# Reading a minibinder interface on a Nudix hydrolase domain

The target was a Nudix hydrolase domain-containing protein from the Bacteroidota/Chlorobiota group.

Target sequence: MQNMDLHSCKLIADVTVSKSDKVLLVKYTDNNKYDLQKGWFLPNDLLEFGEHPEDAVIRILKNQLGIENVKLTLGDVESFTSNDKSWHIVFHYKTNLSEDTDVVPEKEISETGWFELDSLPDAKEVAHHGWALFTIKTLLK

Starting minibinder, 71 residues: HRPLTPMEQRREEARKRLVVLLAANEAGEDPRALGPLDDLEDVIIVGYHLAEHEGLDEDAVEALYDAVMNQ

A model of the two together, with the target as the first chain:
């Protein structure tokens, strides 16, 4: 009972991390975990079984980027279905770091980048053909 | 029904614009002549999202991208 098949449901949290006028994007080392998508992502993960999405973001920030003790704001919740009948819920959080907070990329992160809002990467360089850019522009407008 | 969230509202606005732009591009009209140019990247991003999840023709989205972003 504990290991129900979740192929029809994906529960995802991501986080828009800003510092001054820049936003953090990452590249991951394991493309298989991320639907074979390449390029820039917002830091993200699937929720663990029973995990609150805010706790998932705390885990993402600590385990991927070495960031702790930040204030998180839930910015939006997306819910959509795909033609394969899968159901996606994405919890979009945001946080703003103090100037003296450093990011320490961990093993699953291959690259980090800080981008000004008016100089974000081209959509073709971003996973899912730019969906992170859509999220950033909505949350930070 | 509840109010749309900001992301939902922006997605629906882009979807409506996308339908018009795809039809124009298929007909050989210049999609850049059909209204504001400042949201075209958002429209294209939504187009790819719909191709990935809802069966929109990805080749049609790519052709639109080429027409509006490579000028």
């Amino acid at each position: 009972m504990q290991n129900m098949d979740l192929h029809s449901c994906k529960l995802i949290a991501d986080v828009t991390v800003s510092k001054s006028d820049k936003v953090l994007l990452v590249k991951y080392t394991d493309n298989n975990k991320y639907d074979l998508q390449k390029g820039w992502f917002l830091p993200n993960d699937l929720l663990e079984f029973g995990e609150h999405p805010e706790d998932a973001v705390i885990r993402i920030l600590k385990n991927q980027l070495g960031i702790e003790n930040v204030k998180l704001t839930l910015g939006d919740v997306e819910s959509f279905t795909s033609n394969d009948k899968s159901w996606h819920i994405v919890f979009h959080y945001k946080t703003n770091l103090s100037e003296d907070t450093d990011v320490v990329p961990e093993k699953e992160i291959s690259e980090t980048g800080w981008f000004e809002l008016d100089s974000l990467p081209d959509a073709k360089e971003v996973a899912h053909h730019g969906w992170a850019l859509f999220t950033i522009k909505t949350l930070l407008k | 029904h509840r109010p749309l969230t900001p992301m939902e509202q922006r997605r629906e606005e882009a979807r409506k614009r996308l339908v018009v732009l795809l039809a124009a591009n298929e007909a050989g009209e210049d999609p850049r002549a059909l209204g504001p140019l400042d949201d075209l990247e958002d429209v294209i991003i939504v187009g790819y999202h719909l191709a990935e999840h809802e069966g929109l023709d990805e080749d049609a989205v790519e052709a639109l991208y080429d027409a509006v972003m490579n000028q």

The target's site spanned strands bearing Asp76, Glu78, Phe80 and Ser82, a helical surface bearing Trp131, Phe134, Lys137 and Thr138, and loops containing Asn83 and His129. It thus mixed aromatic surfaces with charged and polar groups. The three-helix binder met it mainly through helices 1 and 2.

Structures and outcomes were computed rather than measured, with effects on binding inferred from how each predicted interface scored. Every step made substitutions in the best design so far, the incumbent, and was compared with it.

## Step 1: A33R and H53N

The pair A33R and H53N ranked higher than the starting design and was carried forward. In binder helix 2, His53 had rested on target Phe80 and Ser82, with hydrogen bonds to Ser82 and Asn83. The smaller Asn53 kept only the packing, while binder Ala51 and Glu52 gained backbone bonds to Asn83, and Glu52 also bonded to target His129. Loop position 33 had no lasting contact before or after. The rearranged bonds may have helped, but neither substitution was isolated.

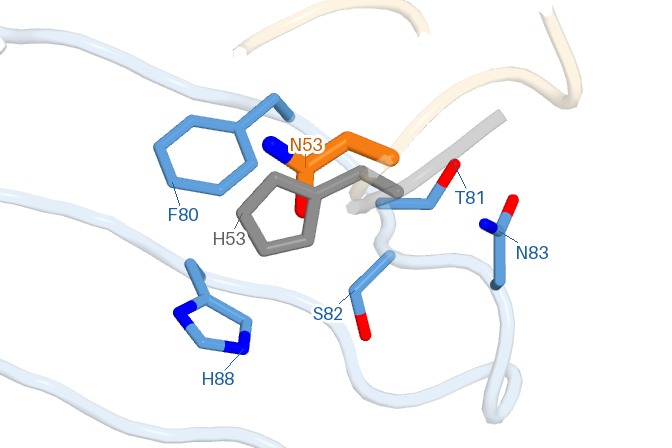
H53N near target Phe80, Ser82 and Asn83, with the old side chain in gray, the new one in orange and target residues in blue. Throughout, dashed lines are the polar contacts of just the one model drawn; the discussion ignores those that don't recur across predictions.

## Step 2: A51L and N53T

Together, A51L and N53T scored far below the incumbent. Binder Leu51 preserved the backbone bond to target Asn83, but Thr53 touched only Phe80, giving up Ser82. Binder Glu52 and Glu54 each lost a backbone bond to Asn83. Extra bulk or threonine's branching may have disturbed the end of helix 2.

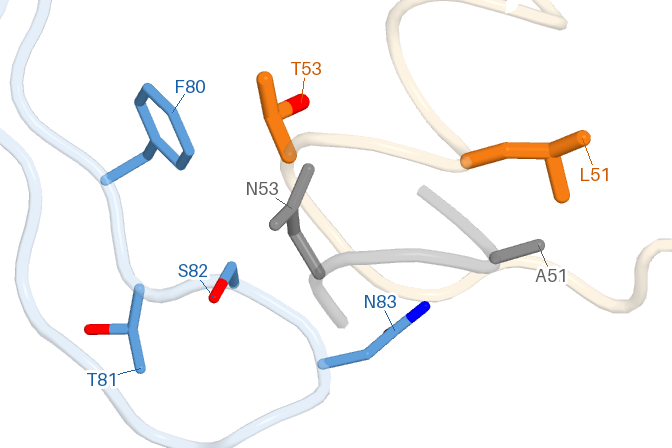
N53T and A51L beside target Phe80, Thr81, Ser82 and Asn83.

## Step 3: R11I and D42E

The calculation favored R11I with D42E, and both entered the incumbent. In binder helix 1, Arg11 had formed a salt bridge with target Glu78, whereas Ile11 lay against Trp131 and Phe134. Binder His49 now hydrogen-bonded to Glu78. In helix 2, Glu42 stayed on Phe134 but lacked aspartate's salt bridge to target Lys137. Covering aromatic rings with a nonpolar side chain plausibly outweighed the lost charge pairs.

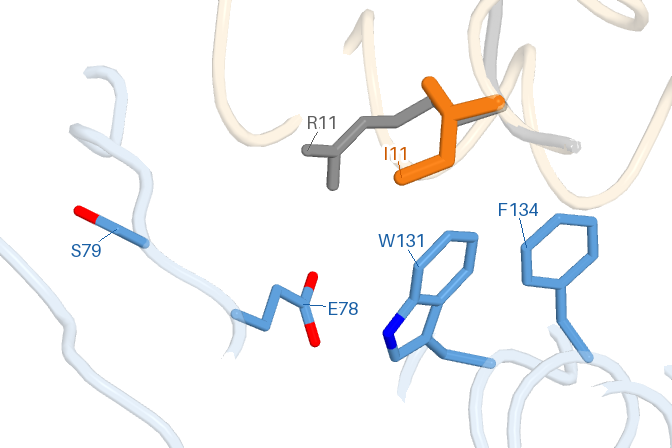
R11I among target Glu78, Ser79, Trp131 and Phe134.

## Step 4: N53H and A60R

Combining N53H with A60R left the ranking essentially unchanged, so the incumbent stayed. Binder His53 recovered its hydrogen bond to target Ser82, while binder His49 left Phe80. Position 60, in helix 3, made no stable contact in either form. This neutral reversal cast doubt on whether Asn53 itself explained step 1.

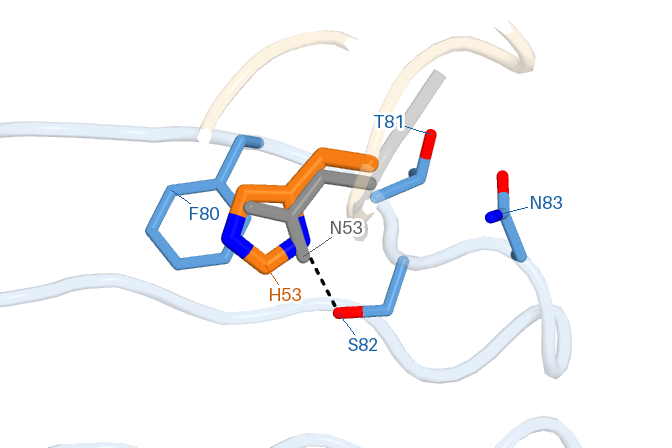
N53H with target Phe80, Thr81, Ser82 and Asn83.

## Step 5: D39E and A60R

A variant carrying D39E and A60R scored about level with the incumbent and was not kept. Neither binder position, in helices 2 and 3 respectively, engaged the target consistently. Binder Met7 and Glu42 lost their contacts with target Phe134, showing that individual contacts could vanish without an evident cost.

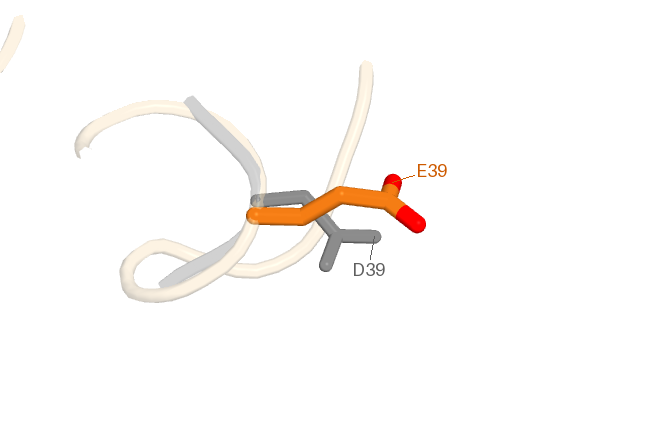
D39E, with no target residue near enough to draw.

## Step 6: R10V and E52Q

R10V plus E52Q was computed to be strongly unfavorable. From binder helix 1, Arg10 had reached across target Phe134, Lys137 and Thr138, hydrogen-bonding to the Phe134 backbone and to Thr138. Short, nonpolar valine retained only the Phe134 packing. Binder Gln52 kept its backbone bonds to target Asn83 but lost the bond to His128. Losing arginine's reach and hydrogen-bond donors seemed the likelier cause.

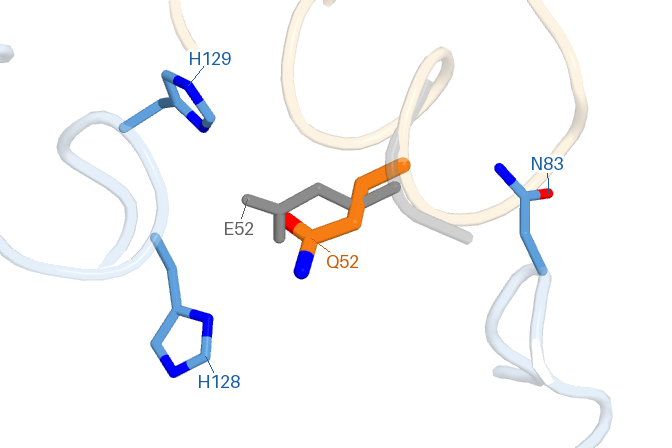
E52Q near target Asn83, His128 and His129.

## Step 7: T5V and E54L

With T5V and E54L, the design ranked much lower. Binder Thr5, in the loop before helix 1, had hydrogen-bonded to target Asp76; valine, similar in shape but lacking a hydroxyl, could only rest against it. Binder Glu54 had grazed target Asn83, and Leu54 made no persistent contact. Binder Ala51 also lost its bond to Asn83. Either substitution could have contributed.

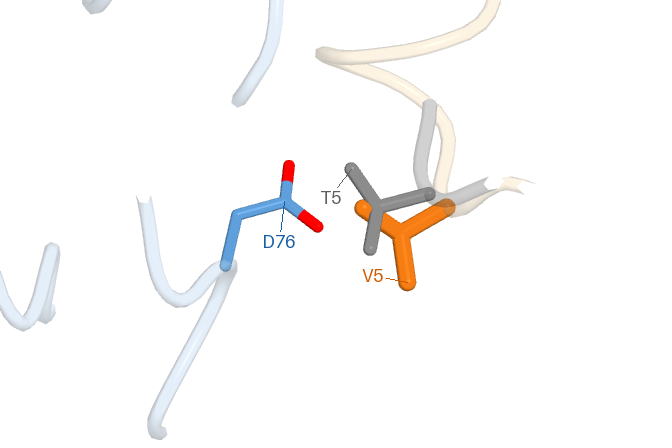
T5V beside target Asp76.

## Step 8: Y48F and A51I

Y48F and A51I were jointly neutral in silico, and the incumbent remained. In binder helix 2, Phe48 lay on target His129 as tyrosine had, suggesting that the hydroxyl was dispensable. Ile51 merely brushed target Asn83, losing alanine's backbone bond, and binder Glu52 exchanged its bonds there for packing. A new bond from binder Asn53 to the target Thr81 backbone may have helped compensate.

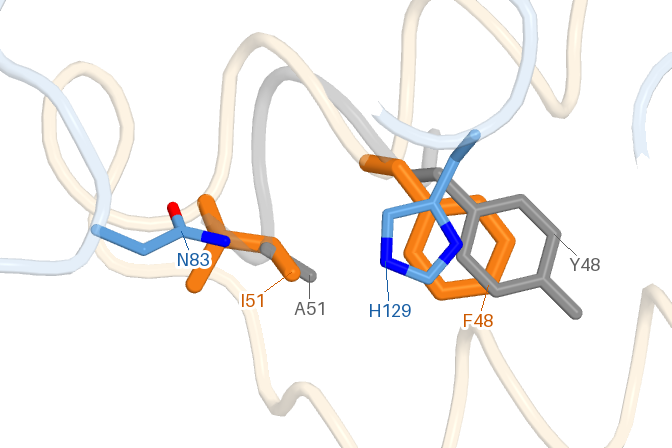
Y48F and A51I with target Asn83 and His129.

## Step 9: E42D and E54L

The combination of E42D and E54L underperformed by a wide margin in silico. Binder Asp42 regained the salt bridge to target Lys137, but neighboring Glu41 lost its bond to the target Ala123 backbone. Leu54 again found no steady partner, and binder Glu52 lost a backbone bond to target Asn83. Whichever substitution did the damage, a restored salt bridge did not offset it.

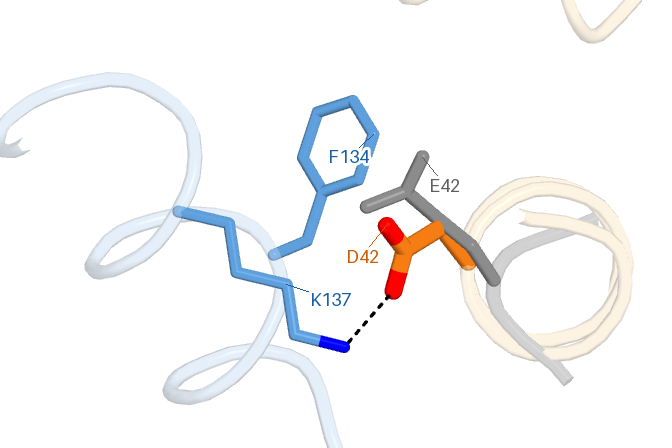
E42D next to target Phe134 and Lys137.

## Step 10: P6F and Y48E

P6F paired with Y48E scored below the incumbent. In binder helix 1, Pro6 had only skimmed target Asp76 and Thr138, while Phe6 settled against Thr138. Binder Glu48 still touched target His129. A carboxylate may have been a poorer partner for that ring than an aromatic side chain, or proline may have helped start helix 1; the contacts did not settle this.

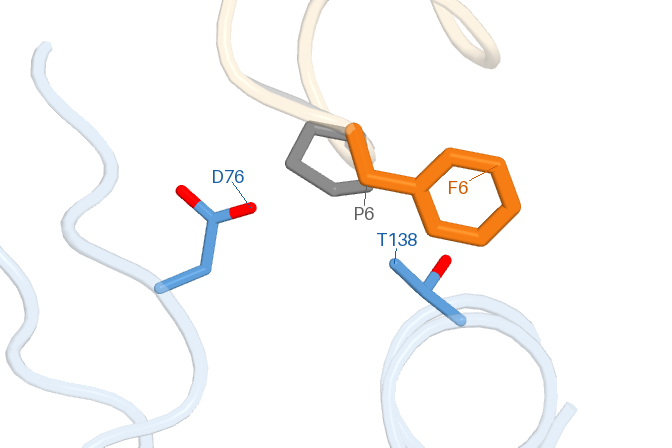
P6F near target Asp76 and Thr138.

## Step 11: R10E and Y48F

The calculation disfavored R10E with Y48F. Binder Phe48 maintained the contact with target His129. Glu10, like valine earlier, touched only target Phe134 and made none of arginine's hydrogen bonds. Because Y48F had appeared harmless in step 8, the loss of Arg10 was the more probable explanation.

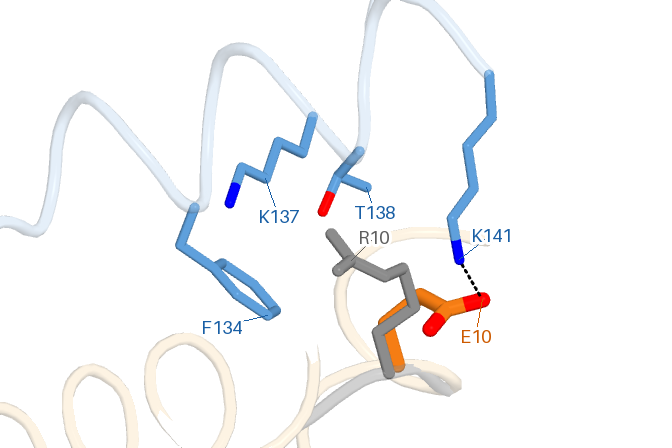
R10E with target Phe134, Lys137, Thr138 and Lys141.

## Step 12: E42V and E52R

Introducing E42V and E52R put the design far lower in the ranking. In the incumbent, binder Glu42 had leaned on target Phe134, and Glu52 had bonded to Asn83 and His128. The variant could not be placed reliably on the target, so no new contacts were available to explain the effect of replacing these helix 2 acids.

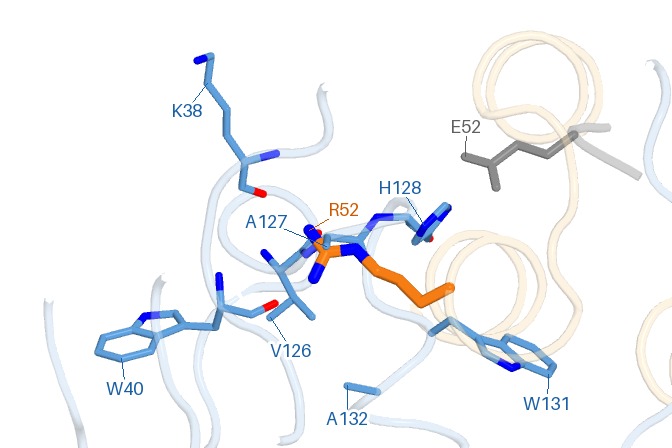
E52R, with the variant overlaid on the earlier design's pose, near target Val126, Ala127, His128 and Trp131.

## Step 13: N53H and N70V

N53H together with N70V ranked about the same as the incumbent and was set aside. Binder His53 added hydrogen bonds to target Ser82 and the Thr81 backbone, while position 70, in the binder's tail, had no regular contact either way. Binder Glu52 lost its bond to target His128 without apparent penalty, which pointed further toward Arg10 as the important loss in step 6.

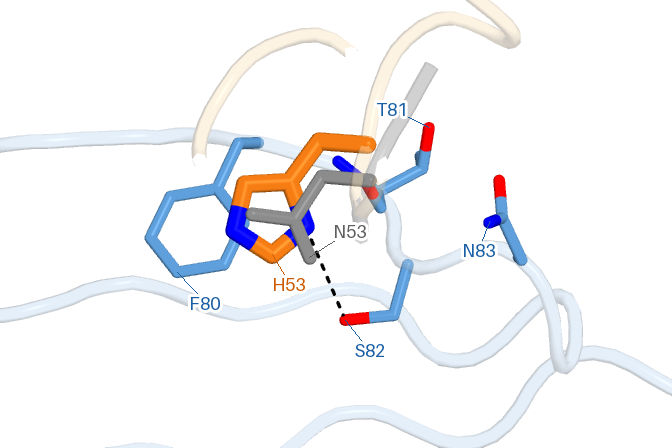
N53H alongside target Phe80, Thr81, Ser82 and Asn83.

## Step 14: G55A and Y65I

G55A with Y65I was heavily disfavored by the calculation. Binder Gly55, in the loop after helix 2, had made a backbone bond to target Asn83, and Tyr65 in helix 3 had lightly touched target Lys124. Neither replacement held a contact. Glycine permits backbone angles that strain other residues, so alanine may have distorted the turn, although Y65I could not be excluded.

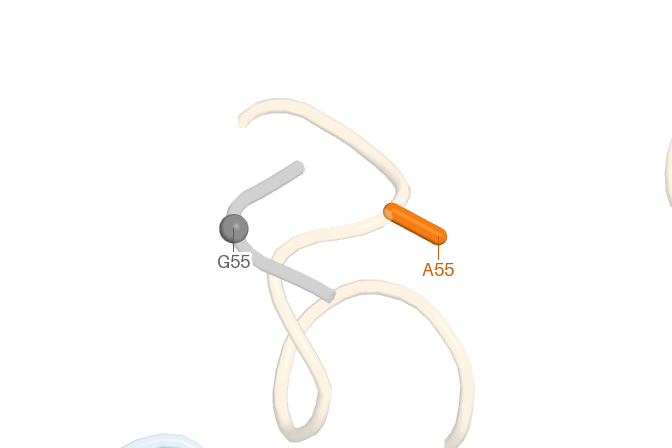
G55A, with the old binder overlaid on the new pose and no target residue close enough to show.

## Step 15: I11R and N53H

The double reversion I11R and N53H ranked lower. Binder Arg11 recovered its salt bridge to target Glu78 but gave up the packing on Trp131 and Phe134, and binder His49 lost its bond to Glu78. His53 again bonded to target Ser82. Since N53H had appeared in neutral variants in steps 4 and 13, the result implied a preference for nonpolar Ile11.

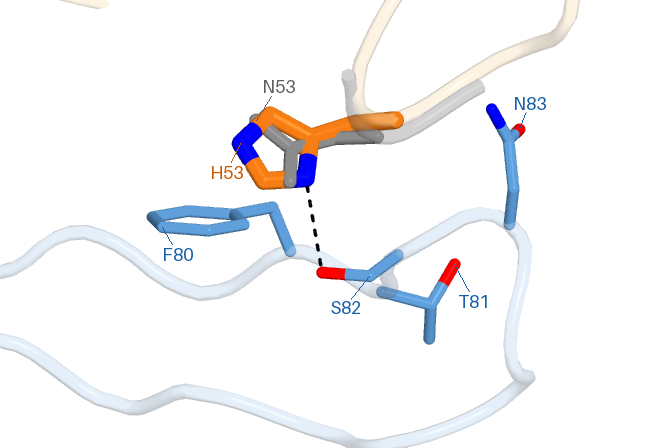
N53H against the target segment from Phe80 to Asn83.

## Step 16: E41I and Y48R

The design bearing E41I and Y48R underperformed the incumbent in silico. Binder Glu41 had bonded to the target Ala123 backbone despite lying near the like-charged Asp122. Isoleucine removed both the possible repulsion and the bond. Arg48 remained on target His129, but binder Ile45 lost touch with Gly130 and Leu133, suggesting that helix 2 sat less snugly.

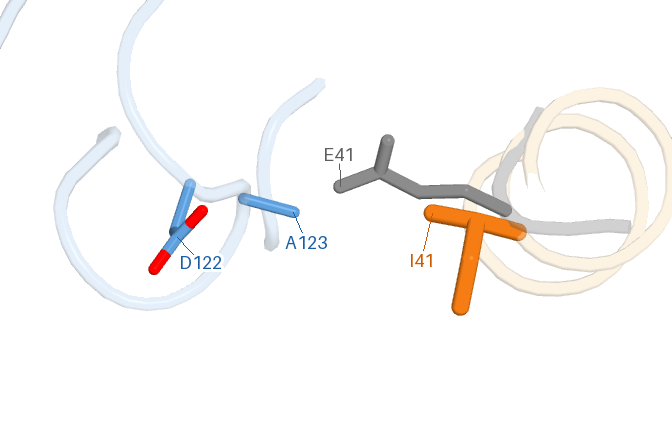
E41I beside target Asp122 and Ala123.

## Step 17: E54L and E58V

E54L and E58V were computed to be unfavorable as a pair. Binder Leu54 lost the faint contact with target Asn83, while position 58 in helix 3 went from grazing target His129 to grazing Asn83. Binder Glu52 lost a backbone bond to Asn83. Every variant containing E54L had fallen behind and shed a nearby bond to Asn83, suggesting an indirect effect, though it was never tested alone.

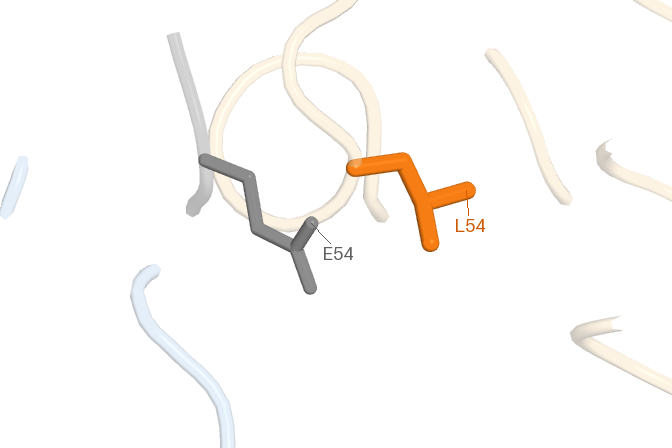
E54L, with the old binder superimposed on the new pose and no target residue within drawing range.

## Step 18: M7L and H49I

M7L combined with H49I scored far below the incumbent. In binder helix 1, branched Leu7 kept much of flexible methionine's footprint but missed target His92 and Thr135. In helix 2, Ile49 touched target His129 and Trp131, abandoning histidine's contact with Phe80 and bond to Glu78. Binder Arg10 also lost its hydrogen bonds, so the penalty may have been spread across both helices.

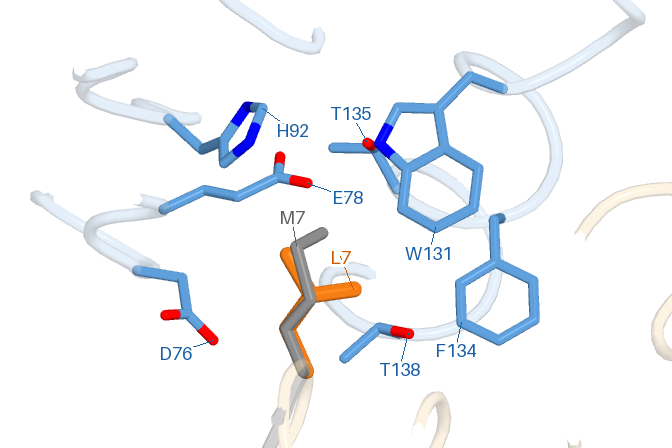
M7L amid target Asp76, Glu78, His92, Trp131, Phe134, Thr135 and Thr138.

## Step 19: Y48F and H49R

Y48F with H49R outperformed the incumbent in silico, and both were kept. Binder Arg49 turned the hydrogen bond with target Glu78 into a salt bridge while still lying against Phe80 and Trp131. Arginine suited this spot chemically, offering a positive charge to the acid and a long side chain with a flat tip to the rings. Phe48 simply stayed on target His129, so H49R was the likelier source of the gain, although it was not isolated.

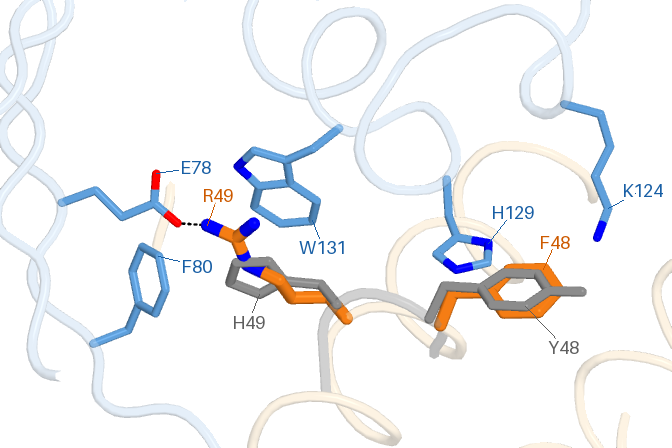
H49R and Y48F with target Glu78, Phe80, Lys124, His129 and Trp131.

## The resulting design

The step 19 design was the best overall and ranked far higher than the start in the calculations. It carried R11I, A33R, D42E, Y48F, H49R and H53N.

Final sequence: HRPLTPMEQRIEEARKRLVVLLAANEAGEDPRRLGPLDDLEEVIIVGFRLAENEGLDEDAVEALYDAVMNQ

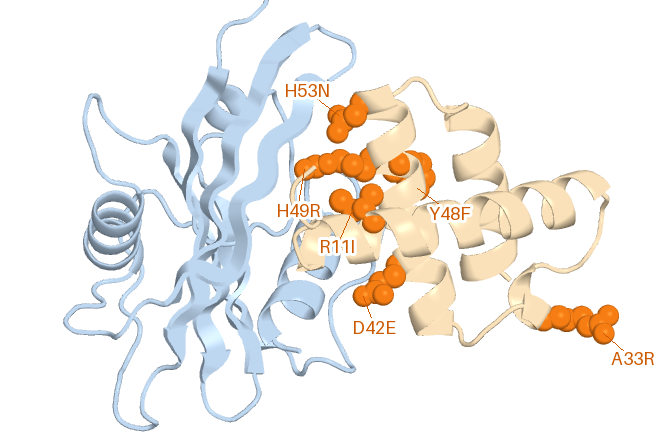
The whole final complex, with the target in pale blue, the binder in pale orange and side chains that differ from the start as orange spheres.

## What this target wanted from a binder

The predictions favored nonpolar cover for target Trp131 and Phe134, supplied by binder Ile11 and by Ile45 and Val46, which were never varied. In helix 1 they also favored a long, flexible Met7 reaching target His92 and Thr135, and Arg10 donating hydrogen bonds to Phe134 and Thr138. Just before that helix, the Thr5 hydroxyl suited target Asp76. Target Glu78 was best served by arginine at binder position 49, where a salt bridge coexisted with aromatic packing; at position 11 it came at the expense of that packing.

Along helix 2, the favored designs kept Glu41 bonded to the target Ala123 backbone, Glu42 on Phe134, an aromatic residue at 48 against His129, and backbone bonds from the helix end and following turn to Asn83. Binder position 53 accepted asparagine or histidine.

Because substitutions came in pairs, the warnings remained tentative. The predictions argued against replacing binder Thr5, Met7, Arg10, Glu41 or Gly55, and against charged residues at 48, isoleucine at 49, threonine at 53, leucine at 54, or replacing Glu42 and Glu52 together.